User: What is the target, and where does the binder sit on it?

Reply: The target is 3-deoxy-D-manno-octulosonic acid kinase from Gammaproteobacteria. The binder, a nanobody, is modelled against several strands and their neighbouring loops and helices. All structures and binding effects here are computed rather than measured, so read each as a prediction.

User: Here are the sequences, numbered sequentially along each chain rather than by an antibody scheme.

Target: MAELSQANQYVYFDELLLSENPLQSFDPKFWQVQDKVIGQAHGRGVSWFVRGEQLEMVLRHYYRGGLFGRVIRDQYWYTGNEATRSVAEFMLLRHLHQAGVPVPRPVAAHVVRHGCFYQADILVERIAEARDLVAILQEKTLSDTAWQQVGRAIKKMHCAGVCHTDLNAHNILLDNQNKVWLIDFDKCSIRSNGPWTQMNLSRLQRSLRKEVQRAQILWHEDDWSTLLQGYRE

Starting nanobody: EVQLVESGGGLVQAGGSLRLFCAASGFTFSGYDMAWLRQAPGKRREWVALISTGGTTLYAKSVKDRFTISRDNAKNTVSLQMNSLKPEDTAIYFCAKGGKGRYFLFASWGQGTQVTVSS

This is the structural model for those sequences.
């Protein structure tokens, strides 16, 4: 791990994964002029998919949601680099990865200060050939083995002490080898023991039920029992 | 049931033009980014052109200024105008529905249409 400070910028990065200039790698133009952009996705903002020397990555900028997002779109109160959204997510992903949880590897976290506020970005591993559960289940059912693997991934995350505060069908990916990946750990943290594991599972179950109505996914309650078999192994 | 049906492929001489079409159904078309992908023999599938819900376009460097992606939300169609075609453009071309979220590019794609560019 390495860190770099220059002017109002701070970068915390894995030097084995990021061989590019850390101060330039958060500018989409840096990748475009090298013909290294492999795509982009739109949500609250634009995510850039880029081909680095060591791995493909997703470049994401942190945007505020809700009422504050309508006034201060992408700036946050600064209370130190480690408390920033990007560095905190980086550290949590590293913890999860080291614990054997199937998550995208964190590559680099970027903080740009503007007085008492900051803007942030993150570079994370792109999971090639992957789609979320909703996209897959709109086309086909999953096998019992695949549902059990989802349960196992969530169990590993819970054993690492992490509650995914927004666990839902969009935050679980499967790749073309049916490997499960858990994503989107923004604002998640390590928690002490308590009943939160069952509440976390219930949140996912409710998300799946909702997606049957909203997105016409091919999911049934007996798939939930199969997921729980994997979780309890 | 998401369906994406490509058409308009064929054999064309280098320097020529083709227009590909994609008919989409089974989802709210205007709410999703759309793209064209291609796969040449022995190579991995890769993106060619993307058009956002708001009409913003992005092109792979190899096709920029030669290809134009467009969408018609009233007809649920995406098209790809391909000009100044080269033998290296030979591939199966796929219409793709963009992913929701920030972690993957494409939710689904069609069966594809063959484009062959002879020298």
């Amino acid at each position: 791990m390495a860190e770099l400070s220059q002017a109002n910028q701070y970068v915390y990065f894995d030097e084995l994964l990021l061989s590019e200039n850390p101060l330039q790698s958060f500018d989409p133009k840096f990748w475009q002029v090298q013909d290294k952009v492999i795509g982009q996705a739109h949500g609250r903002g634009v995510s850039w998919f880029v081909r680095g020397e060591q791995l493909e990555m997703v470049l994401r900028h942190y945007y505020r949601g809700g009422l504050f997002g309508r006034v201060i779109r992408d700036q946050y109160w600064y209370t130190g680099n480690e408390a920033t959204r990007s560095v905190a997510e980086f550290m949590l992903l590293r913890h999860l990865h080291q614990a054997g949880v199937p998550v995208p590897r964190p590559v680099a976290a970027h903080v740009v200060r503007h007085g008492c506020f900051y803007q942030a970005d993150i570079l994370v591993e792109r999971i090639a050939e992957a789609r979320d559960l909703v996209a897959i289940l709109q086309e086909k059912t999953l096998s019992d083995t695949a549902w059990q693997q989802v349960g196992r991934a969530i169990k590993k995350m819970h054993c690492a002490g992490v509650c995914h505060t927004d666990l839902n069908a969009h935050n679980i990916l499967l790749d073309n080898q049916n490997k499960v990946w858990l994503i989107d750990f923004d604002k998640c943290s390590i928690r002490s023991n308590g009943p939160w594991t069952q509440m976390n599972l219930s949140r996912l179950q409710r998300s799946l039920r909702k997606e049957v109505q909203r997105a016409q996914i091919l999911w049934h309650e007996d798939d939930w029992s199969t997921l729980l078999q994997g979780y309890r192994e | 049931e998401v369906q994406l049906v490509e058409s308009g492929g064929g054999l064309v001489q280098a320097g020529g033009s083709l227009r590909l079409f994609c008919a989409a159904s089974g989802f709210t078309f205007s709410g999703y980014d759309m793209a064209w992908l291609r796969q040449a023999p022995g190579k991995r599938r890769e993106w060619v052109a993307l058009i956002s819900t708001g009409g913003t376009t992005l092109y792979a460097k190899s096709v920029k200024d030669r290809f134009t992606i467009s969408r018609d939300n009233a007809k649920n169609t995406v098209s790809l105008q391909m000009n100044s075609l080269k033998p290296e453009d030979t591939a199966i071309y796929f219409c793709a529905k963009g992913g929701k979220g920030r972690y993957f590019l494409f939710a689904s794609w069609g069966q594809g249409t063959q484009v062959t560019v002879s020298s």

Each mutant is compared with the parent sequence, meaning the best design so far. Is the Gly98Asn mutant a stronger binder than its parent?

Reply: Yes, it is predicted to be stronger. Gly98 in CDR3 has no lasting target contact, whereas asparagine hydrogen-bonds to the backbone of target Gln40, plausibly anchoring the loop to that strand. Binder Arg102 also gains a backbone hydrogen bond to target Ser47, while binder Phe104 loses contact with target Leu173. The edit is carried forward.

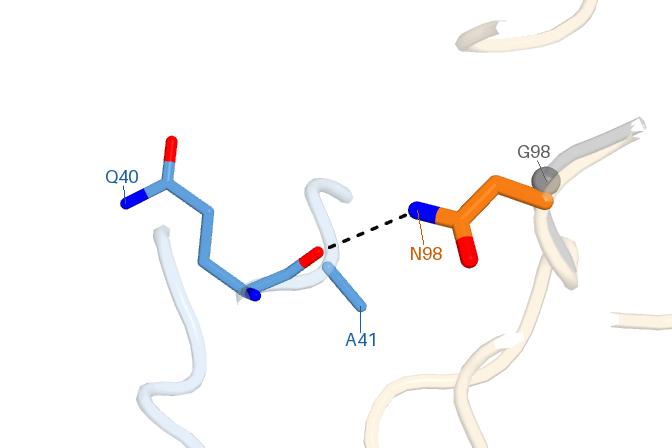
Gly98Asn beside target Gln40 and Ala41, with the old residue gray, the new one orange and target residues blue. Here and below, any dashes link polar atoms that lie close in one sampled model; the discussion ignores those that don't recur across predictions.

User: Does Leu105Tyr favour binding or disfavour it?

Reply: It strongly disfavours predicted binding. Leu105 in CDR3 rests against target Gly39, Gln40 and Phe49, and with tyrosine the nanobody has no reliable placement. The larger, rigid ring probably fits that surface poorly.

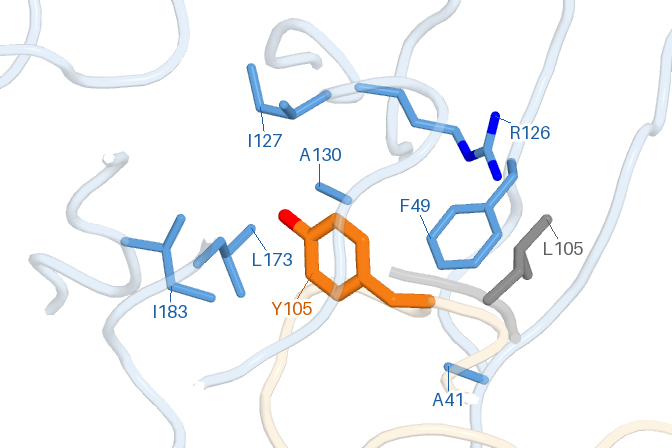
Leu105Tyr with target Ala41, Phe49, Arg126 and Leu173.

User: Phe104Leu would impair recognition of the target. True?

Reply: True, predicted recognition is impaired. Phe104 in CDR3 lies against target Ala130, Arg131, Asp132 and Ala135. Leucine meets Asp132 and Leu173 instead, apparently giving up the ring's broad contact without adding a polar bond.

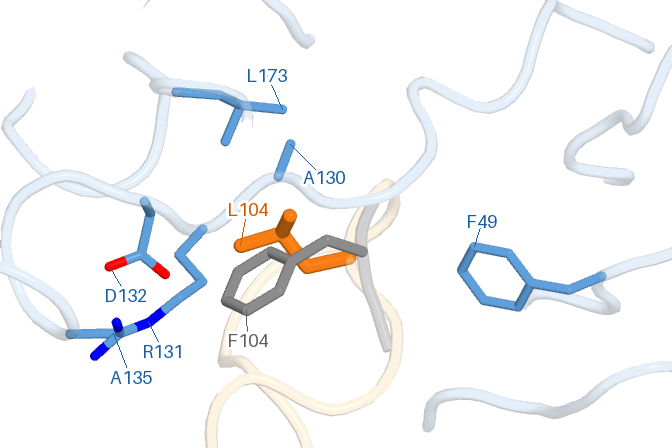
Phe104Leu with target Arg131, Asp132, Ala135 and Leu173.

User: In the model, does Lys97Ser tighten or loosen the complex?

Reply: It loosens the modelled complex greatly. Lys97 in CDR3 hydrogen-bonds to target Gln138, on a helix. Serine is probably too short to reach, though the mutant's pose is too uncertain to confirm that cause.

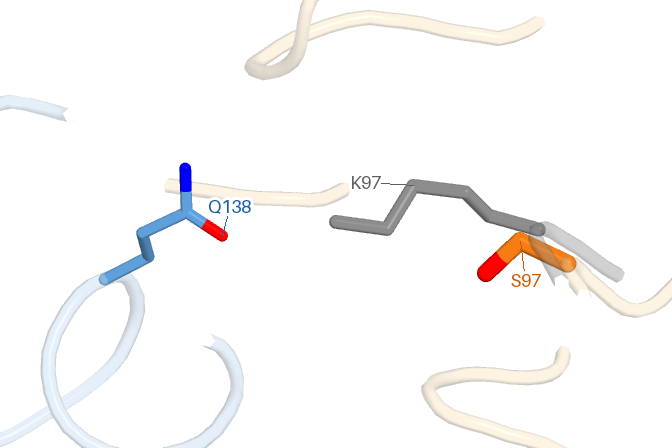
Lys97Ser with target Gln138.

User: Does Tyr103Lys make a stronger binder than the parent sequence?

Reply: No, it is predicted to be far weaker. Tyr103 in CDR3 hydrogen-bonds to target Arg60 and nestles against it, Val124, Ile183 and Asp184. Lysine yields no dependable pose, perhaps because it removes the ring and brings positive charge near Arg60.

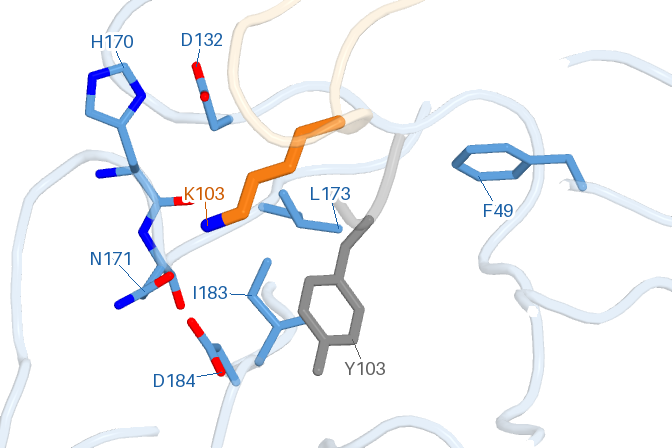
Tyr103Lys, laid onto the earlier design's pose, with target Asp132, Ile183 and Asp184.

User: Is Tyr103Leu favourable or unfavourable for binding?

Reply: Highly unfavourable, in the prediction. The mutant finds no convincing arrangement to replace tyrosine's contacts. Leucine lacks both the flat ring and the hydroxyl, suggesting that hydrophobicity alone is insufficient here.

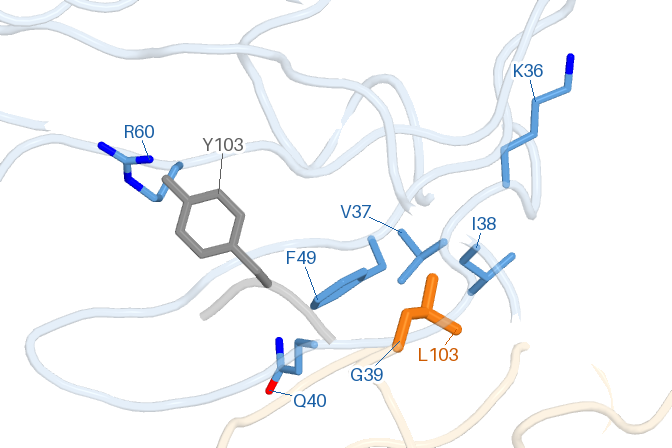
Tyr103Leu, laid onto the earlier design's pose, with target Ile38, Phe49 and Arg60.

User: Is it true that Tyr32Ser would impair recognition?

Reply: Yes, recognition is expected to suffer. Tyr32 in CDR1 only grazes target Gln138, and serine makes no stable contact. Binder Lys97 also loses its hydrogen bond to Gln138, so the ring may help position its neighbours.

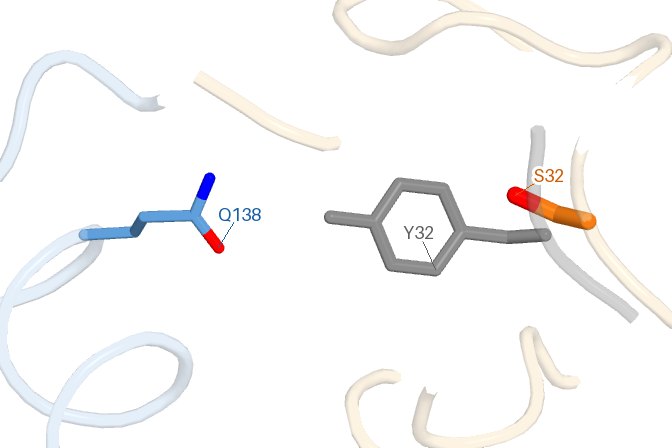
Tyr32Ser with target Gln138.

User: Does Lys100Gln tighten or loosen the modelled complex?

Reply: Neither; predicted binding is about the same. Lys100 in CDR3 leans on target His170, while glutamine hydrogen-bonds to target Arg214. One contact may offset the other. The parent sequence keeps lysine.

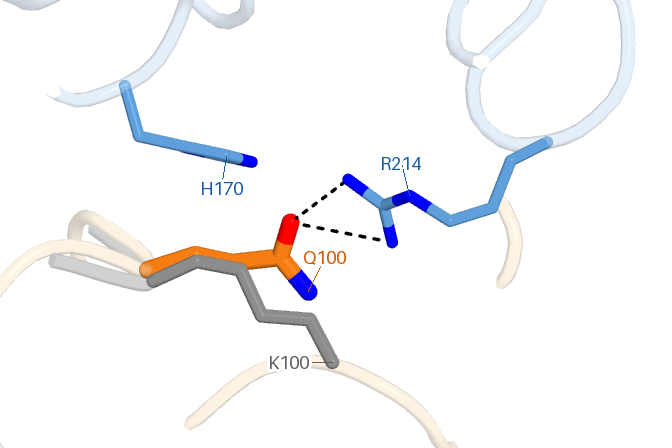
Lys100Gln with target His170 and Arg214.

User: Is the Asp33Asn mutant a stronger binder than its parent?

Reply: No, its computed binding is much weaker. Asp33 in CDR1 touches and hydrogen-bonds to target His42, whereas the mutant cannot be placed with confidence. Asparagine is similar in size, so the negative charge or the paired acceptor oxygens probably matter.

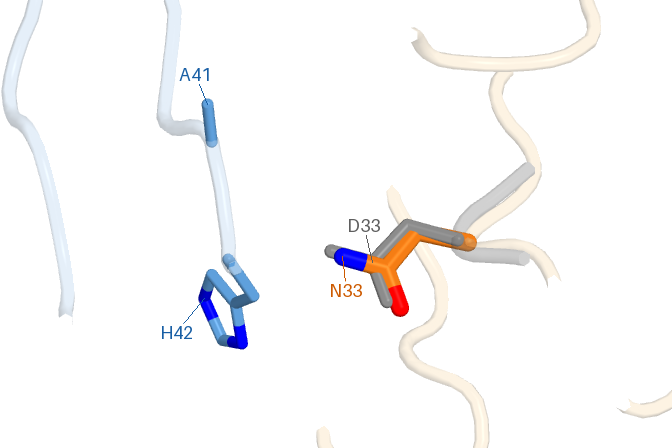
Asp33Asn with target Ala41 and His42.

User: Does Phe106Tyr favour binding or disfavour it?

Reply: It favours predicted binding. Phe106 in CDR3 brushes target Arg131, and tyrosine also lightly touches Ile38 and Gly39. Its hydroxyl may suit the backbone of that strand, although such faint contacts do not fully explain the gain. Tyr106 joins Asn98 in the parent sequence.

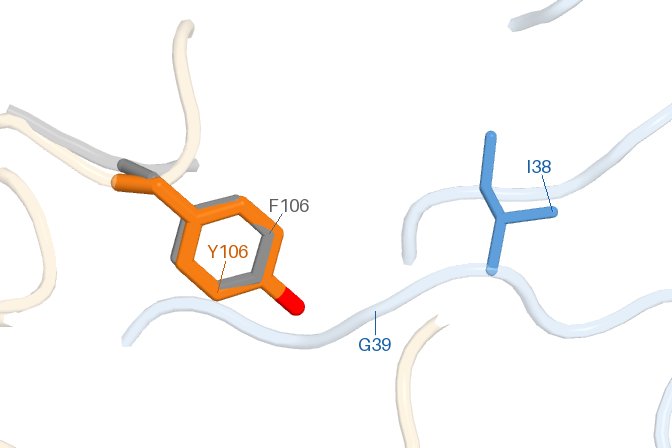
Phe106Tyr with target Ile38 and Gly39.

User: Leu105Gln would impair recognition. True?

Reply: True, and severely so in the model. Leucine's packing against target Gly39, Gln40 and Phe49 gives way to a glancing contact with Ala130, and binder Phe104 loses much of its own packing. New polar contacts elsewhere do not compensate. An amide seems ill suited to the surface around target Phe49.

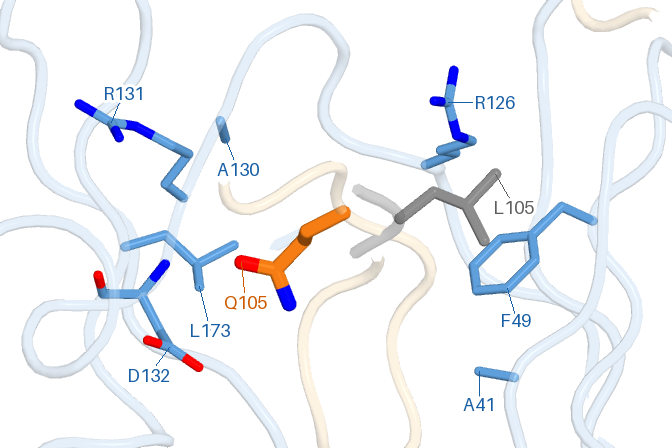
Leu105Gln with target Phe49, Ala130 and Arg131.

User: Is the modelled complex tighter or looser with Tyr103Met?

Reply: It is predicted to be far looser. Tyrosine's fit among target Arg60, Val124 and Ile183 is replaced by no trustworthy pose. Even a flexible hydrophobic chain seems unable to stand in for the ring and hydroxyl.

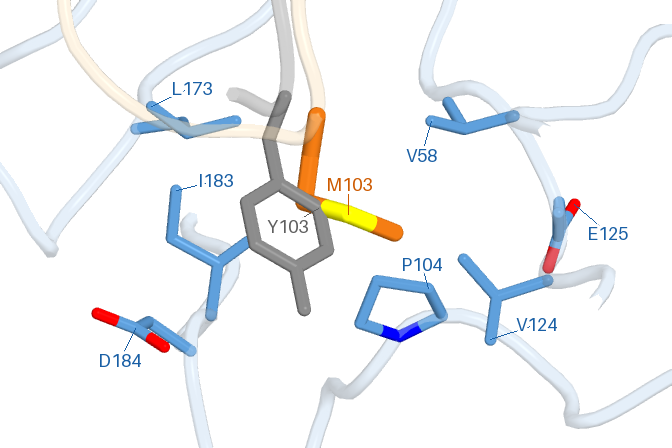
Tyr103Met with target Val58, Val124, Ile183 and Asp184.

User: Does the Asn98Leu mutant bind more strongly than the parent sequence?

Reply: No, far more weakly, by prediction. Leucine's side chain cannot make asparagine's hydrogen bond to the backbone of target Gln40, and the binding mode becomes uncertain. Similar bulk without a polar group probably fits badly there.

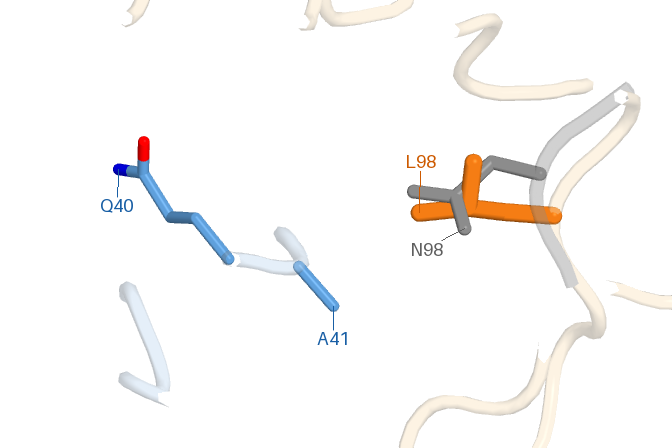
Asn98Leu with target Gln40 and Ala41.

User: Does Phe104Lys work for binding or against it?

Reply: Against it, the model suggests. Lysine trades the ring's contacts with target Ala130, Arg131 and Ala135 for Leu173 and Ile183, a salt bridge to Asp132 and a hydrogen bond to the His170 backbone. Despite gains by its neighbours too, binder Ala107 loses its backbone hydrogen bond to target Arg131. Accommodating the long chain may cost more than it brings.

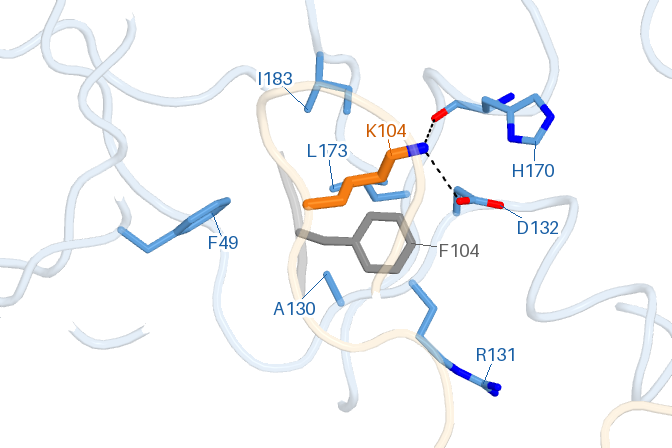
Phe104Lys with target Arg131, Asp132, His170 and Leu173.

User: Phe104Asn would impair recognition. True?

Reply: Not true; predicted recognition improves greatly. In place of the ring's broad packing, asparagine sits against target Asp132 and hydrogen-bonds to both it and the His170 backbone. It reaches the same polar partners as lysine while preserving binder Ala107's bond, which may explain the difference.

As in the lysine mutant, binder Arg102 gains a salt bridge to target Asp186, and binder Tyr103 meets target Val58. Binder Val2 now touches target Gln138, while binder Lys97 loses its hydrogen bond there, so that bond appears dispensable in this setting. The edit is carried forward.

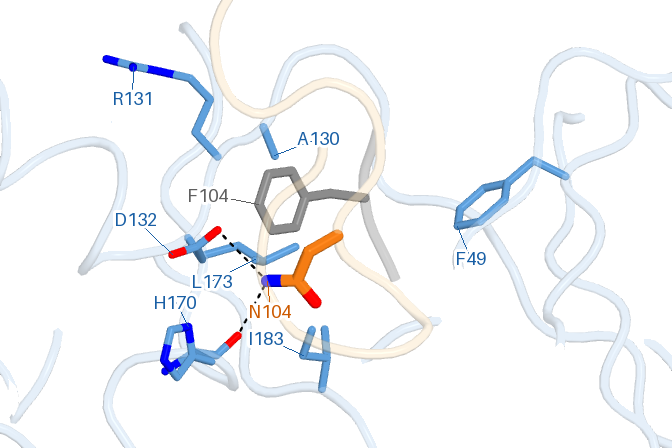
Phe104Asn with target Arg131, Asp132, His170 and Leu173.

User: In the model, does Leu105Phe tighten or loosen the complex?

Reply: It loosens the predicted complex greatly. Phenylalanine retains target Gly39 and Phe49 and adds Ile38 and Arg126, but loses Gln40. Hydrogen bonds gained by binder Lys97 and Tyr103 do not rescue it. The contacts alone hardly explain so large a drop, but together with the tyrosine mutant it suggests that a ring fits poorly here.

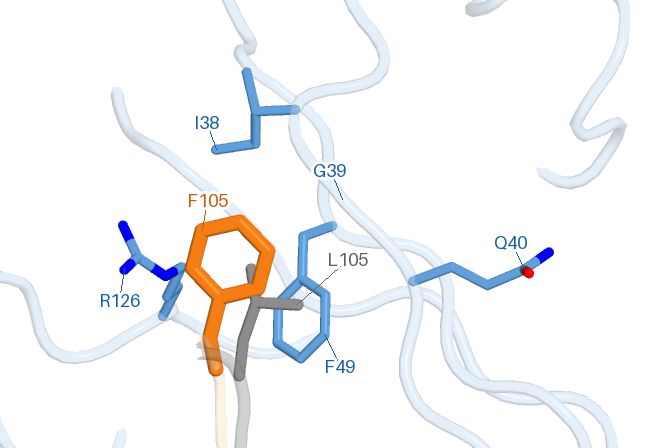
Leu105Phe with target Ile38, Gly39, Gln40, Phe49 and Arg126.

User: Which design ranks highest overall?

Reply: The one combining Gly98Asn, Phe104Asn and Phe106Tyr, which is predicted to bind far better than the start. Its interface is confidently modelled, and here binder Tyr106 hydrogen-bonds to the backbone of target Ile38.

Final nanobody: EVQLVESGGGLVQAGGSLRLFCAASGFTFSGYDMAWLRQAPGKRREWVALISTGGTTLYAKSVKDRFTISRDNAKNTVSLQMNSLKPEDTAIYFCAKNGKGRYNLYASWGQGTQVTVSS

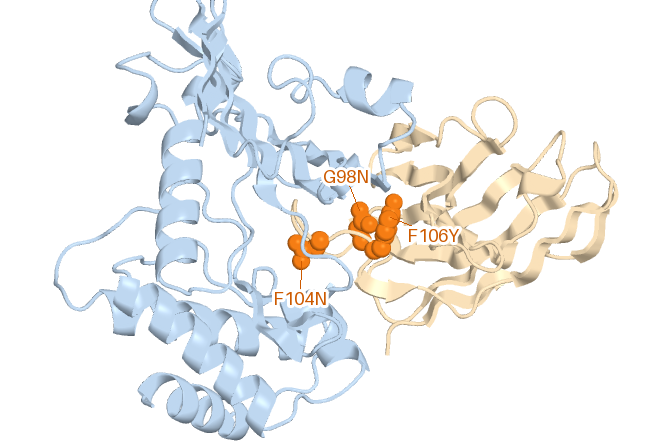
The whole final complex, with the target pale blue, the binder pale orange and side chains that differ from the start as orange spheres.

User: What does this target want from a binder?

Reply: The predictions favour an interface carried mainly by CDR3, with polar groups that reach the target's backbone: compact amides at binder positions 98 and 104, and tyrosine at 106. They also favour Tyr103's ring and hydroxyl beside target Arg60, Leu105's branched aliphatic chain against target Phe49, and CDR1 Asp33's carboxylate at target His42. Binder Tyr32 and Lys97 are worth keeping, while position 100 tolerates glutamine. Binder Arg102 pairs with target Asp184 and Asp186, though no mutant tests it.

On the binder, the predictions argue against rings or glutamine at 105, lysine, leucine or methionine at 103, leucine at 98, leucine or lysine at 104, asparagine at 33, and serine at 32 or 97.